The surface this binder covers is mostly helical, with connecting loops, and it mixes hydrophobic patches with polar and charged side chains. It belongs to a SurA N-terminal domain-containing protein from a Deltaproteobacteria bacterium.

The target sequence, possibly one domain of that protein: MRHVILATMLATGTAHAAPVGAVVEIDRSIAHVGDAVIWESDVASRVKAGADRAAVIENLIDDELVLAEGTKAGISIDKSEVLAALDEIKKQNNLDDAGLDKALADNGYTRARYLVDLDRQLHLLRTKNQLVALKVMIEDAAVDAEIKVRKLPATDENKQTVKTELRRAAMEKLQVEWLKNLRKRAYITRRP

The starting design, a helical minibinder of 88 residues: MLSERARKEQIEIAESLIRLIEEKGGKVTLFALQHRLGLMYSAVSNVSFFSVFPDVAEIASAIQKYSKDPEGLLEWLKEFKEELERQR

The two are predicted to dock like this:
Amino acid sequence: MRHVILATMLATGTAHAAPVGAVVEIDRSIAHVGDAVIWESDVASRVKAGADRAAVIENLIDDELVLAEGTKAGISIDKSEVLAALDEIKKQNNLDDAGLDKALADNGYTRARYLVDLDRQLHLLRTKNQLVALKVMIEDAAVDAEIKVRKLPATDENKQTVKTELRRAAMEKLQVEWLKNLRKRAYITRRP
Amino acid sequence: MLSERARKEQIEIAESLIRLIEEKGGKVTLFALQHRLGLMYSAVSNVSFFSVFPDVAEIASAIQKYSKDPEGLLEWLKEFKEELERQR
């Protein structure tokens, strides 16, 4: 183990055991949402993927607001649910544990860090679903009215398509207003 | 029809996936595509549960459909992006 590290450093022309991969990068805080911290590394990974930095910071702030609301509402994620999500990812990608760990490492993750991110994402998803999405109700009358406006045949297929579109629009409108209200009540600081 | 916000978000996601496929070529994996979708949507685990937010369901479905056909996925993404840009 240590001999492999030392041999690698000798192959690069250095004569001492300068640590390779032993450097701990100190992360920088970009924003605070209550007690939560948004880190440069979280922002940087999304910017590298092509997202706008200012937009990423605002979206990560929104995520912290959602997580806080979920916690207040008693929403939690069991470890078994996180492991089930990981198992589904392995199944979809035809990966065993060694293959998964390699794929994670190629994308900058340890397994432990990836599980933390999965837990976070499941928490966000459940919170949005329970506090926003499940409150959306699309009445048959609204579907029928929209069918008439669009001059569509009143088939079951067209009704289902219109209902899905109305539901999507209603959910987006509610999410936007919900997040706007969360921001008004929150303690947010930014150091972009 | 999507809101302006949702439309812009999906265009950005499609652009990011197009760049990933163009960079990796035939080496692009299903995992890398799904991970990139999750990063861009700001919810990595949302990719594992594609049925919850329909905003990305079309892209997520295309990634699965073309999982062994990177060129087909690239063409699909370009057409998808162009259609969204026409609605601008």

All structures and outcomes here are computed predictions, not measurements. Each variant edits the incumbent, the best binder so far, and is compared with it.

What happens with S to F at position 16, L to T at 30 and L to E at 39? Binder S16, in helix 1, hydrogen-bonds to the backbone of target A49, while in helix 2, L30 and L39 rest on target N93 and R46. The variant comes out far behind in the prediction. It has no reliable placement, so the cause is uncertain, though phenylalanine cannot supply serine's side-chain hydrogen bond.

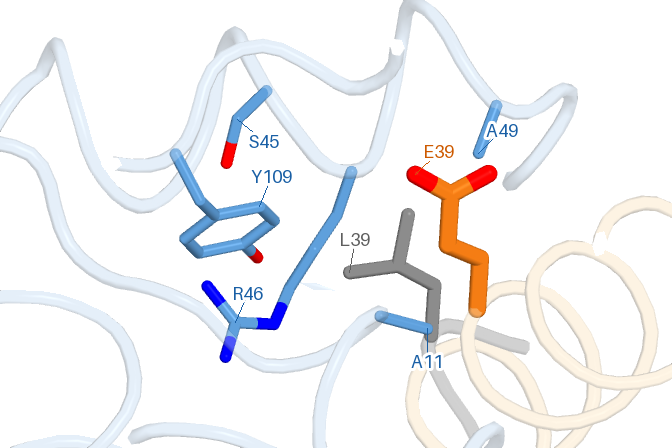
L to E at position 39 near target R46 and A49, with the old side chain gray, the new one orange and target residues blue. Throughout, dashed lines are the polar contacts of just the one model drawn; a bond that most other predictions lack is treated as absent in the text.

How about L to I at position 30, L to V at 39, F to Y at 49 and F to A at 53? The leucines touch target N93 and R46; both helix 3 phenylalanines touch target L125, with F53 also reaching K128. In the prediction, this variant comes out behind. Positions 30 and 39 keep their partners, but 49 and 53 lose steady contact, suggesting a cost in hydrophobic packing.

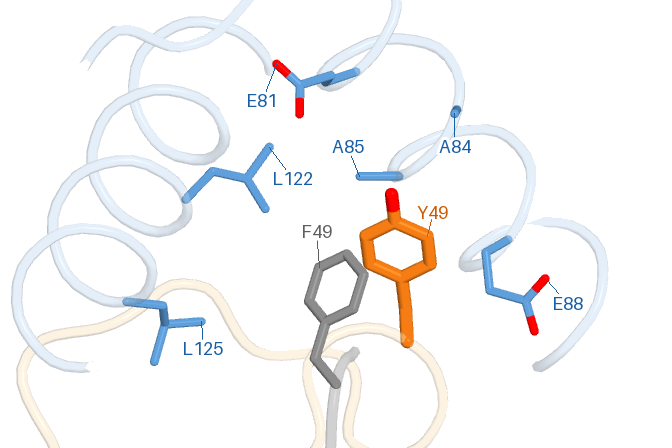
F to Y at position 49, with target L122 and L125.

What follows from S to F at position 16, Q to N at 34 and S to H at 42? Binder S16 bonds to target A49, Q34 hydrogen-bonds to target Q92 and N93, and S42 grazes target R46 and D63. This combination comes out far behind in the prediction, with no dependable pose. Larger rings in place of serines may crowd the interface, but no edit is isolated.

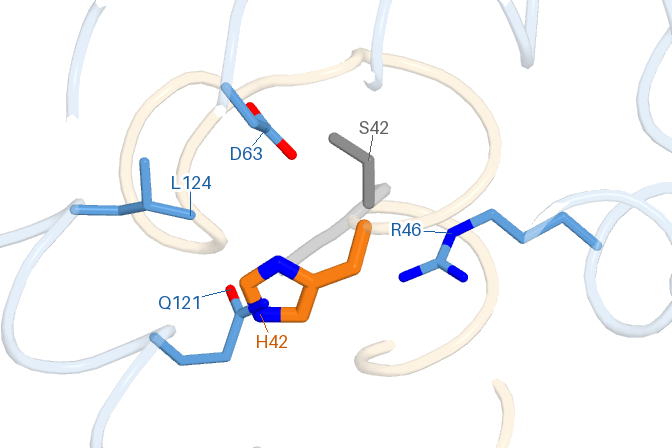
S to H at position 42, overlaid on the incumbent's pose, with target R46 and D63.

How does the binder fare with R to H at position 19, F to Y at 31, H to Y at 35 and L to I at 39? Binder R19 brushes target A49 and G50, F31 nestles among target I89, N93, A103, L104 and N107, and H35 and L39 meet target Y109 and R46. The variant comes out far behind in the prediction and cannot be placed confidently. One possible cause is the hydroxyl added in the largely nonpolar surroundings of position 31.

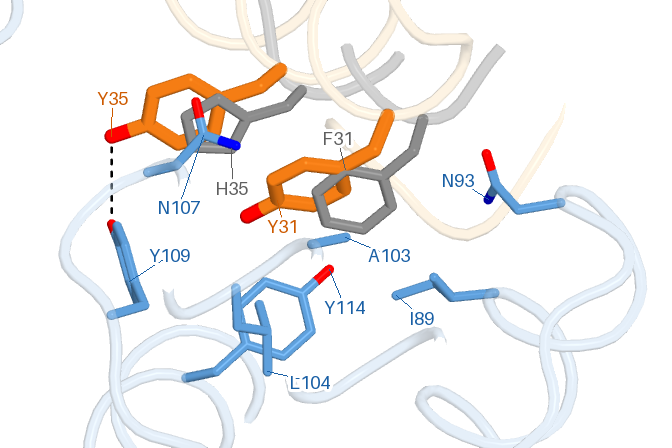
F to Y at position 31 and H to Y at 35, with target I89, L104 and Y109.

What of Q to N at position 34 with S to D at 45? Binder Q34 bonds to target Q92 and N93, while S45, in a loop, has no steady partner. The pair comes out ahead in the prediction and becomes the incumbent. The pose shifts: N34 bonds to target N93 and touches T8, and D45 grazes target N59. Binder R5 gains a salt bridge to target E172, and binder N46 gains hydrogen bonds to target N59 and Q175. The benefit may lie in this reseating, which neither edit can claim alone.

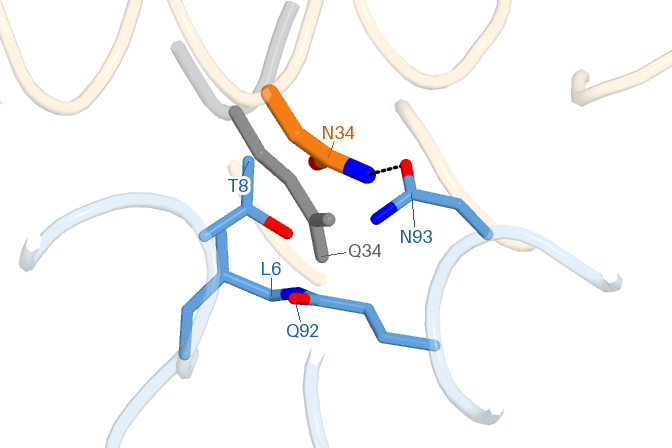
Q to N at position 34, with target T8, Q92 and N93.

Where do A to S at position 43, P to E at 54 and S to K at 61 lead? Binder A43 rests on target R46 and bonds through its backbone to N59, P54 now touches target H3, and S61 has no steady contact. The variant comes out ahead in the prediction, and all three edits are kept. S43 only skims its surroundings, E54 brushes target R168, and K61 stays free. However, the binder backbone at 42, 44 and 46 gains hydrogen bonds to target N59, a plausible source of the improvement.

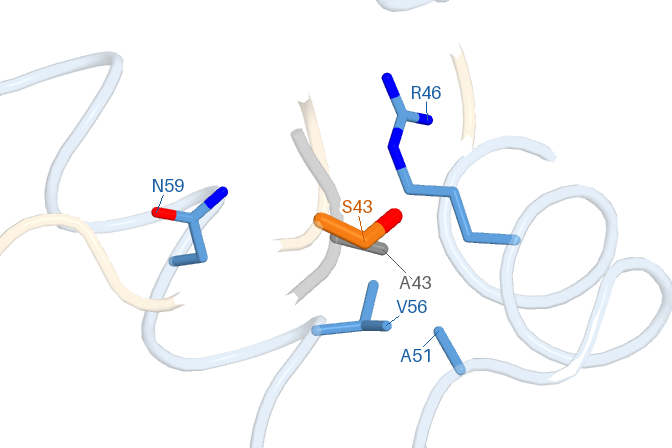
A to S at position 43, with target R46, A51, V56 and N59.

What comes of Y to R at position 41, S to R at 43 and F to Y at 53? Binder Y41 and F53 lie against target M9 and I5, while S43 skims target R46, A51, V56 and N59. In the prediction, the variant comes out far behind. The pose moves, R43 reaches target N59 and K128, and positions 41 and 53 disengage. Lost packing along helix 2 and a lost backbone bond from binder S42 to target N59 may outweigh the new contacts.

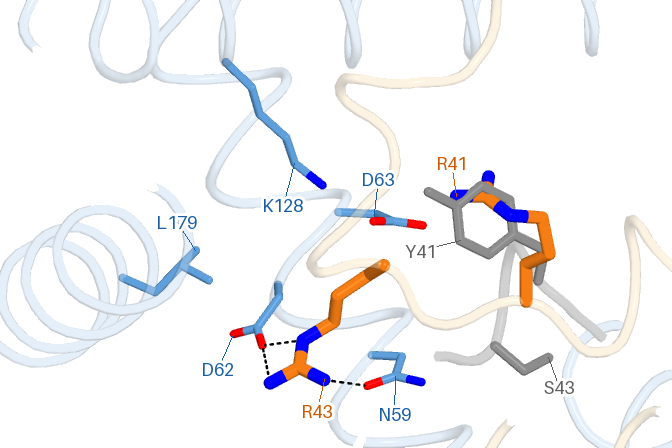
S to R at position 43 and Y to R at 41, with the old binder overlaid on the new pose near target N59, D63 and K128.

And A to V at position 14, V to P at 47, S to T at 48 and F to Y at 53? Binder A14 and S48 lack steady partners, V47 touches target E172 and V176, and F53 touches target I5. This set comes out ahead in the prediction and is carried forward. P47 fits against target Q175, V176 and L179, and T48 meets target E172, while V14 and Y53 make no lasting contact. Proline often suits a helix's first turn, and its ring, with threonine's extra methyl, may improve packing here.

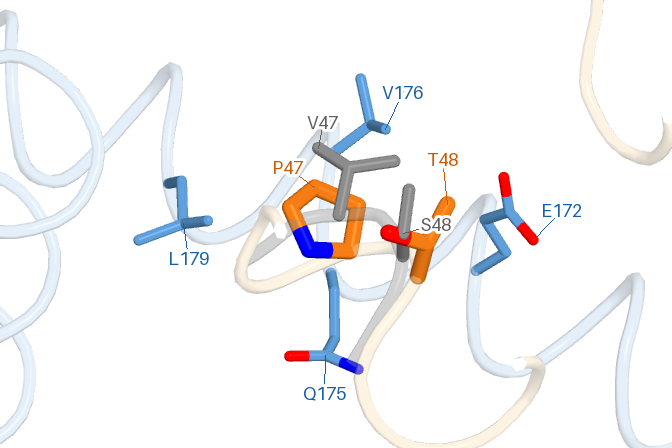
V to P at position 47 and S to T at 48, with target E172, Q175, V176 and L179.

What is the effect of F to N at position 49 and S to W at 51? Binder F49 sits against target M9, L125 and K128, and S51 hydrogen-bonds to target E172. The pair comes out behind in the prediction. N49 merely grazes target K128 and Q175, while W51 finds target A133 and M171. That new packing probably fails to repay the loss of the phenyl ring and the hydroxyl.

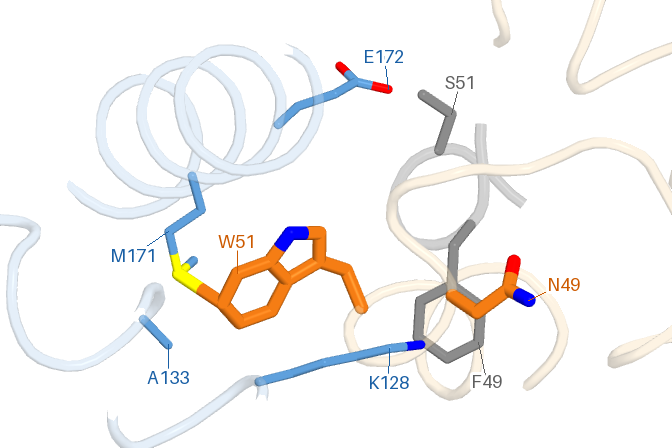
S to W at position 51 and F to N at 49, with the old binder overlaid on the new pose near target K128, A133, M171 and E172.

How do R to Q at position 5, N to Q at 46, P to D at 47 and E to I at 54 perform? Binder R5 by now lacks a steady partner, and E54 brushes target R168. Binder N46 bonds to target N59, D63, K128 and Q175, and P47 covers target Q175, V176 and L179. The variant comes out far behind in the prediction, without a trustworthy pose. A longer amide might disrupt the hydrogen bonds, and aspartate might suit the nonpolar patch poorly.

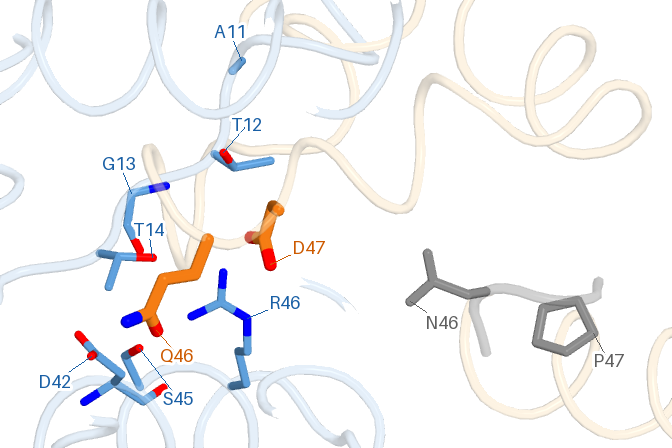
N to Q at position 46 and P to D at 47, overlaid on the incumbent's pose, with target T12, S45 and R46.

What if the edits are L to W at position 30, L to A at 37 and F to E at 50? Binder L30 touches target N93, L37 touches target T8, and F50 lies among target K128, N129, A133 and M171. Together the edits come out far behind in the prediction. No reliable placement emerges, but trimming a leucine and swapping a packed ring for a charge could both remove hydrophobic contact.

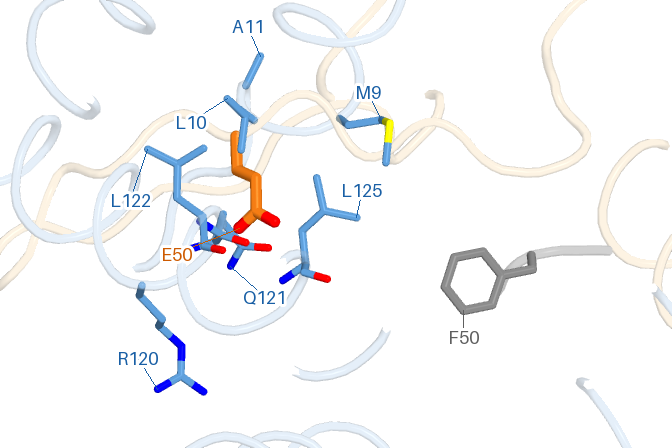
F to E at position 50, overlaid on the incumbent's pose, with target M9, Q121 and L125.

What do L to Y at position 2, R to K at 36 and M to Q at 40 bring? Binder L2 has no steady contact, while R36 and M40 lean on target A49, with M40 also covering G50. In the prediction, this variant comes out far behind. It adopts a different pose, with Y2 on target R168 and both K36 and Q40 disengaged. The old side chains may help seat helix 2.

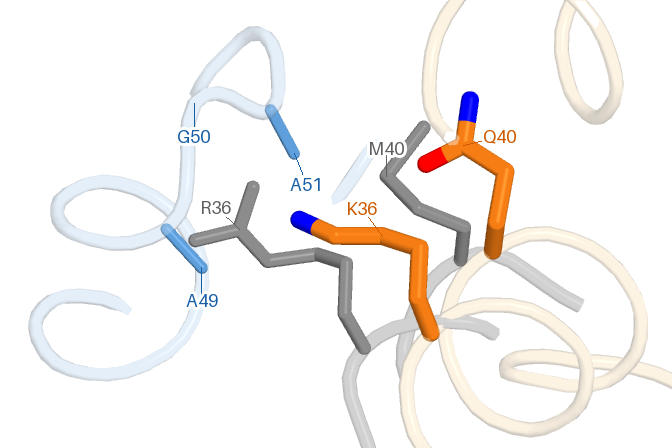
M to Q at position 40 and R to K at 36, with target A49, G50 and A51.

Where does the binder stand after S to D at position 16 and P to L at 47? Binder S16 bonds to the backbone of target A49, and P47 covers target Q175, V176 and L179. The variant comes out far behind in the prediction. D16 has no steady partner, and L47 keeps only target V176. Binder N46 picks up target D62, but binder R19 and R36 let go of target A49, and L39 leaves target R46. Aspartate normally cannot donate a side-chain hydrogen bond and leucine lacks proline's compact ring, so both patches may suffer.

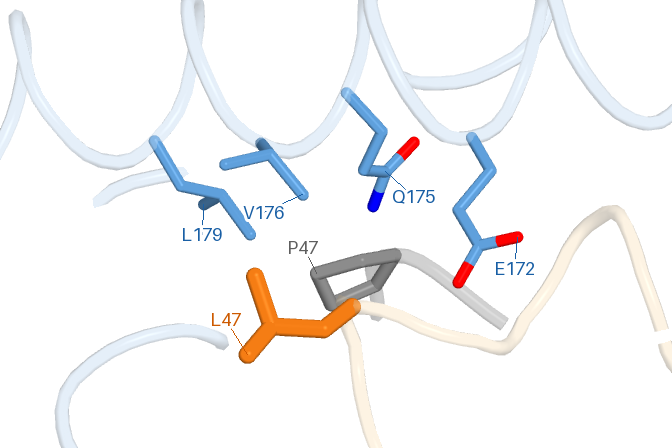
P to L at position 47, with target Q175, V176 and L179.

How does M to T at position 40 work with Y to H at 53? Binder M40 covers target A49 and G50, and Y53 has no steady partner. The pair comes out far behind in the prediction. In a changed pose, T40 just reaches target A49 and H53 brushes target R168. Both replacements tried at 40 are more polar, suggesting that methionine's long nonpolar chain matters, though neither is tested alone.

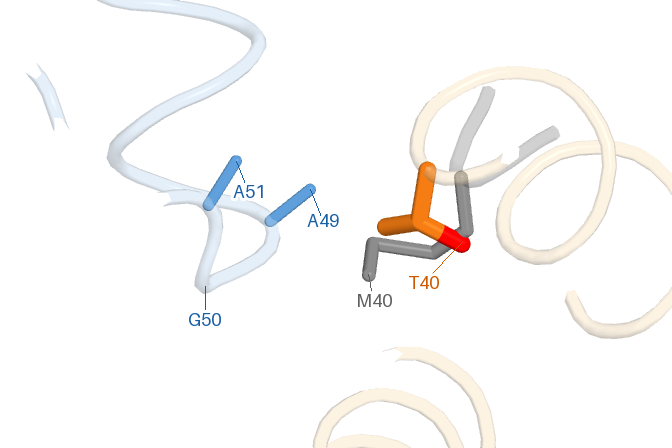
M to T at position 40, with target A49, G50 and A51.

What results from F to W at position 49, F to P at 50 and E to K at 54? Binder F49 touches target M9, L125 and K128, F50 touches target K128, N129, A133 and M171, and E54 grazes target R168. In the prediction, the set comes out behind. W49 keeps only target L125, P50 keeps only target M171, and K54 is free. Binder S43 gains bonds to target R46 and N59, but S42 and N46 lose their backbone bonds to N59. Reduced packing is a likely cost, and proline here may also distort helix 3.

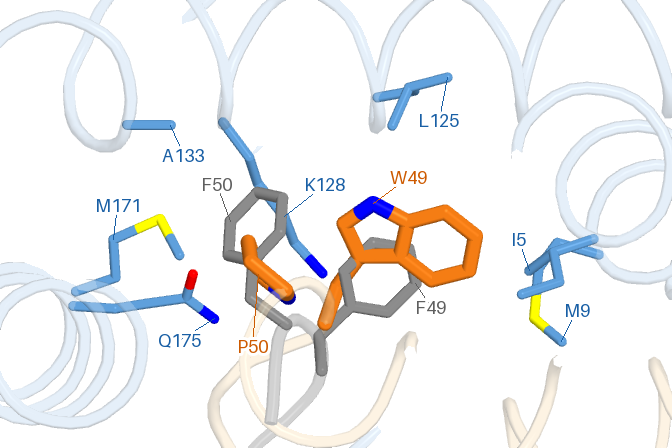
F to P at position 50 and F to W at 49, with target M9, L125, K128, A133 and M171.

The best design overall is the remaining incumbent: MLSERARKEQIEIVESLIRLIEEKGGKVTLFALNHRLGLMYSSVDNPTFFSVYEDVAEIAKAIQKYSKDPEGLLEWLKEFKEELERQR

It carries A to V at position 14, Q to N at 34, A to S at 43, S to D at 45, V to P at 47, S to T at 48, F to Y at 53, P to E at 54 and S to K at 61. It comes out far ahead of the start in the prediction, with a confidently modelled interface.

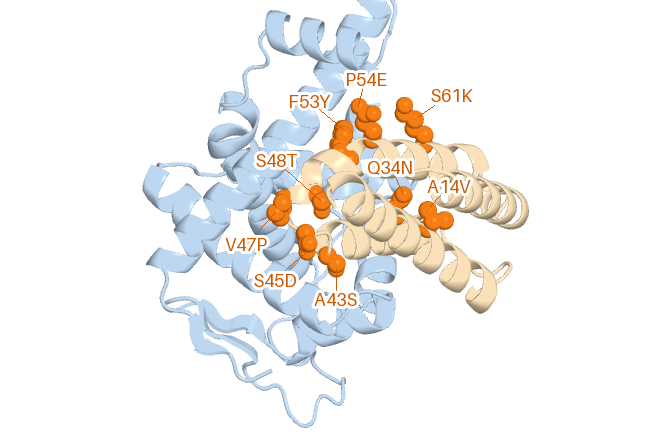
The final complex, with the target pale blue, the binder pale orange and side chains that differ from the start as orange spheres.

Because edits always come in groups, what this target wants at any one position is an inference. The predictions favor phenylalanine at binder position 31 against target A103 and L104, at 49 against M9 and L125, and at 50 against A133 and M171. They also favor a long nonpolar chain at 40 over target A49 and G50, and a compact proline at 47 beside target V176 and L179. Small polar side chains supply much of the hydrogen bonding: binder S16 to the backbone of target A49, N34 to target N93, S42 to target R46, S51 to target E172, and N46 to target N59, D63 and K128. The binder backbone at 42, 44 and 46 is best kept within bonding reach of target N59. The predictions argue against bulky replacements for the interface serines, polar or charged groups at the hydrophobic contacts, and assuming that one aromatic ring can stand in for another.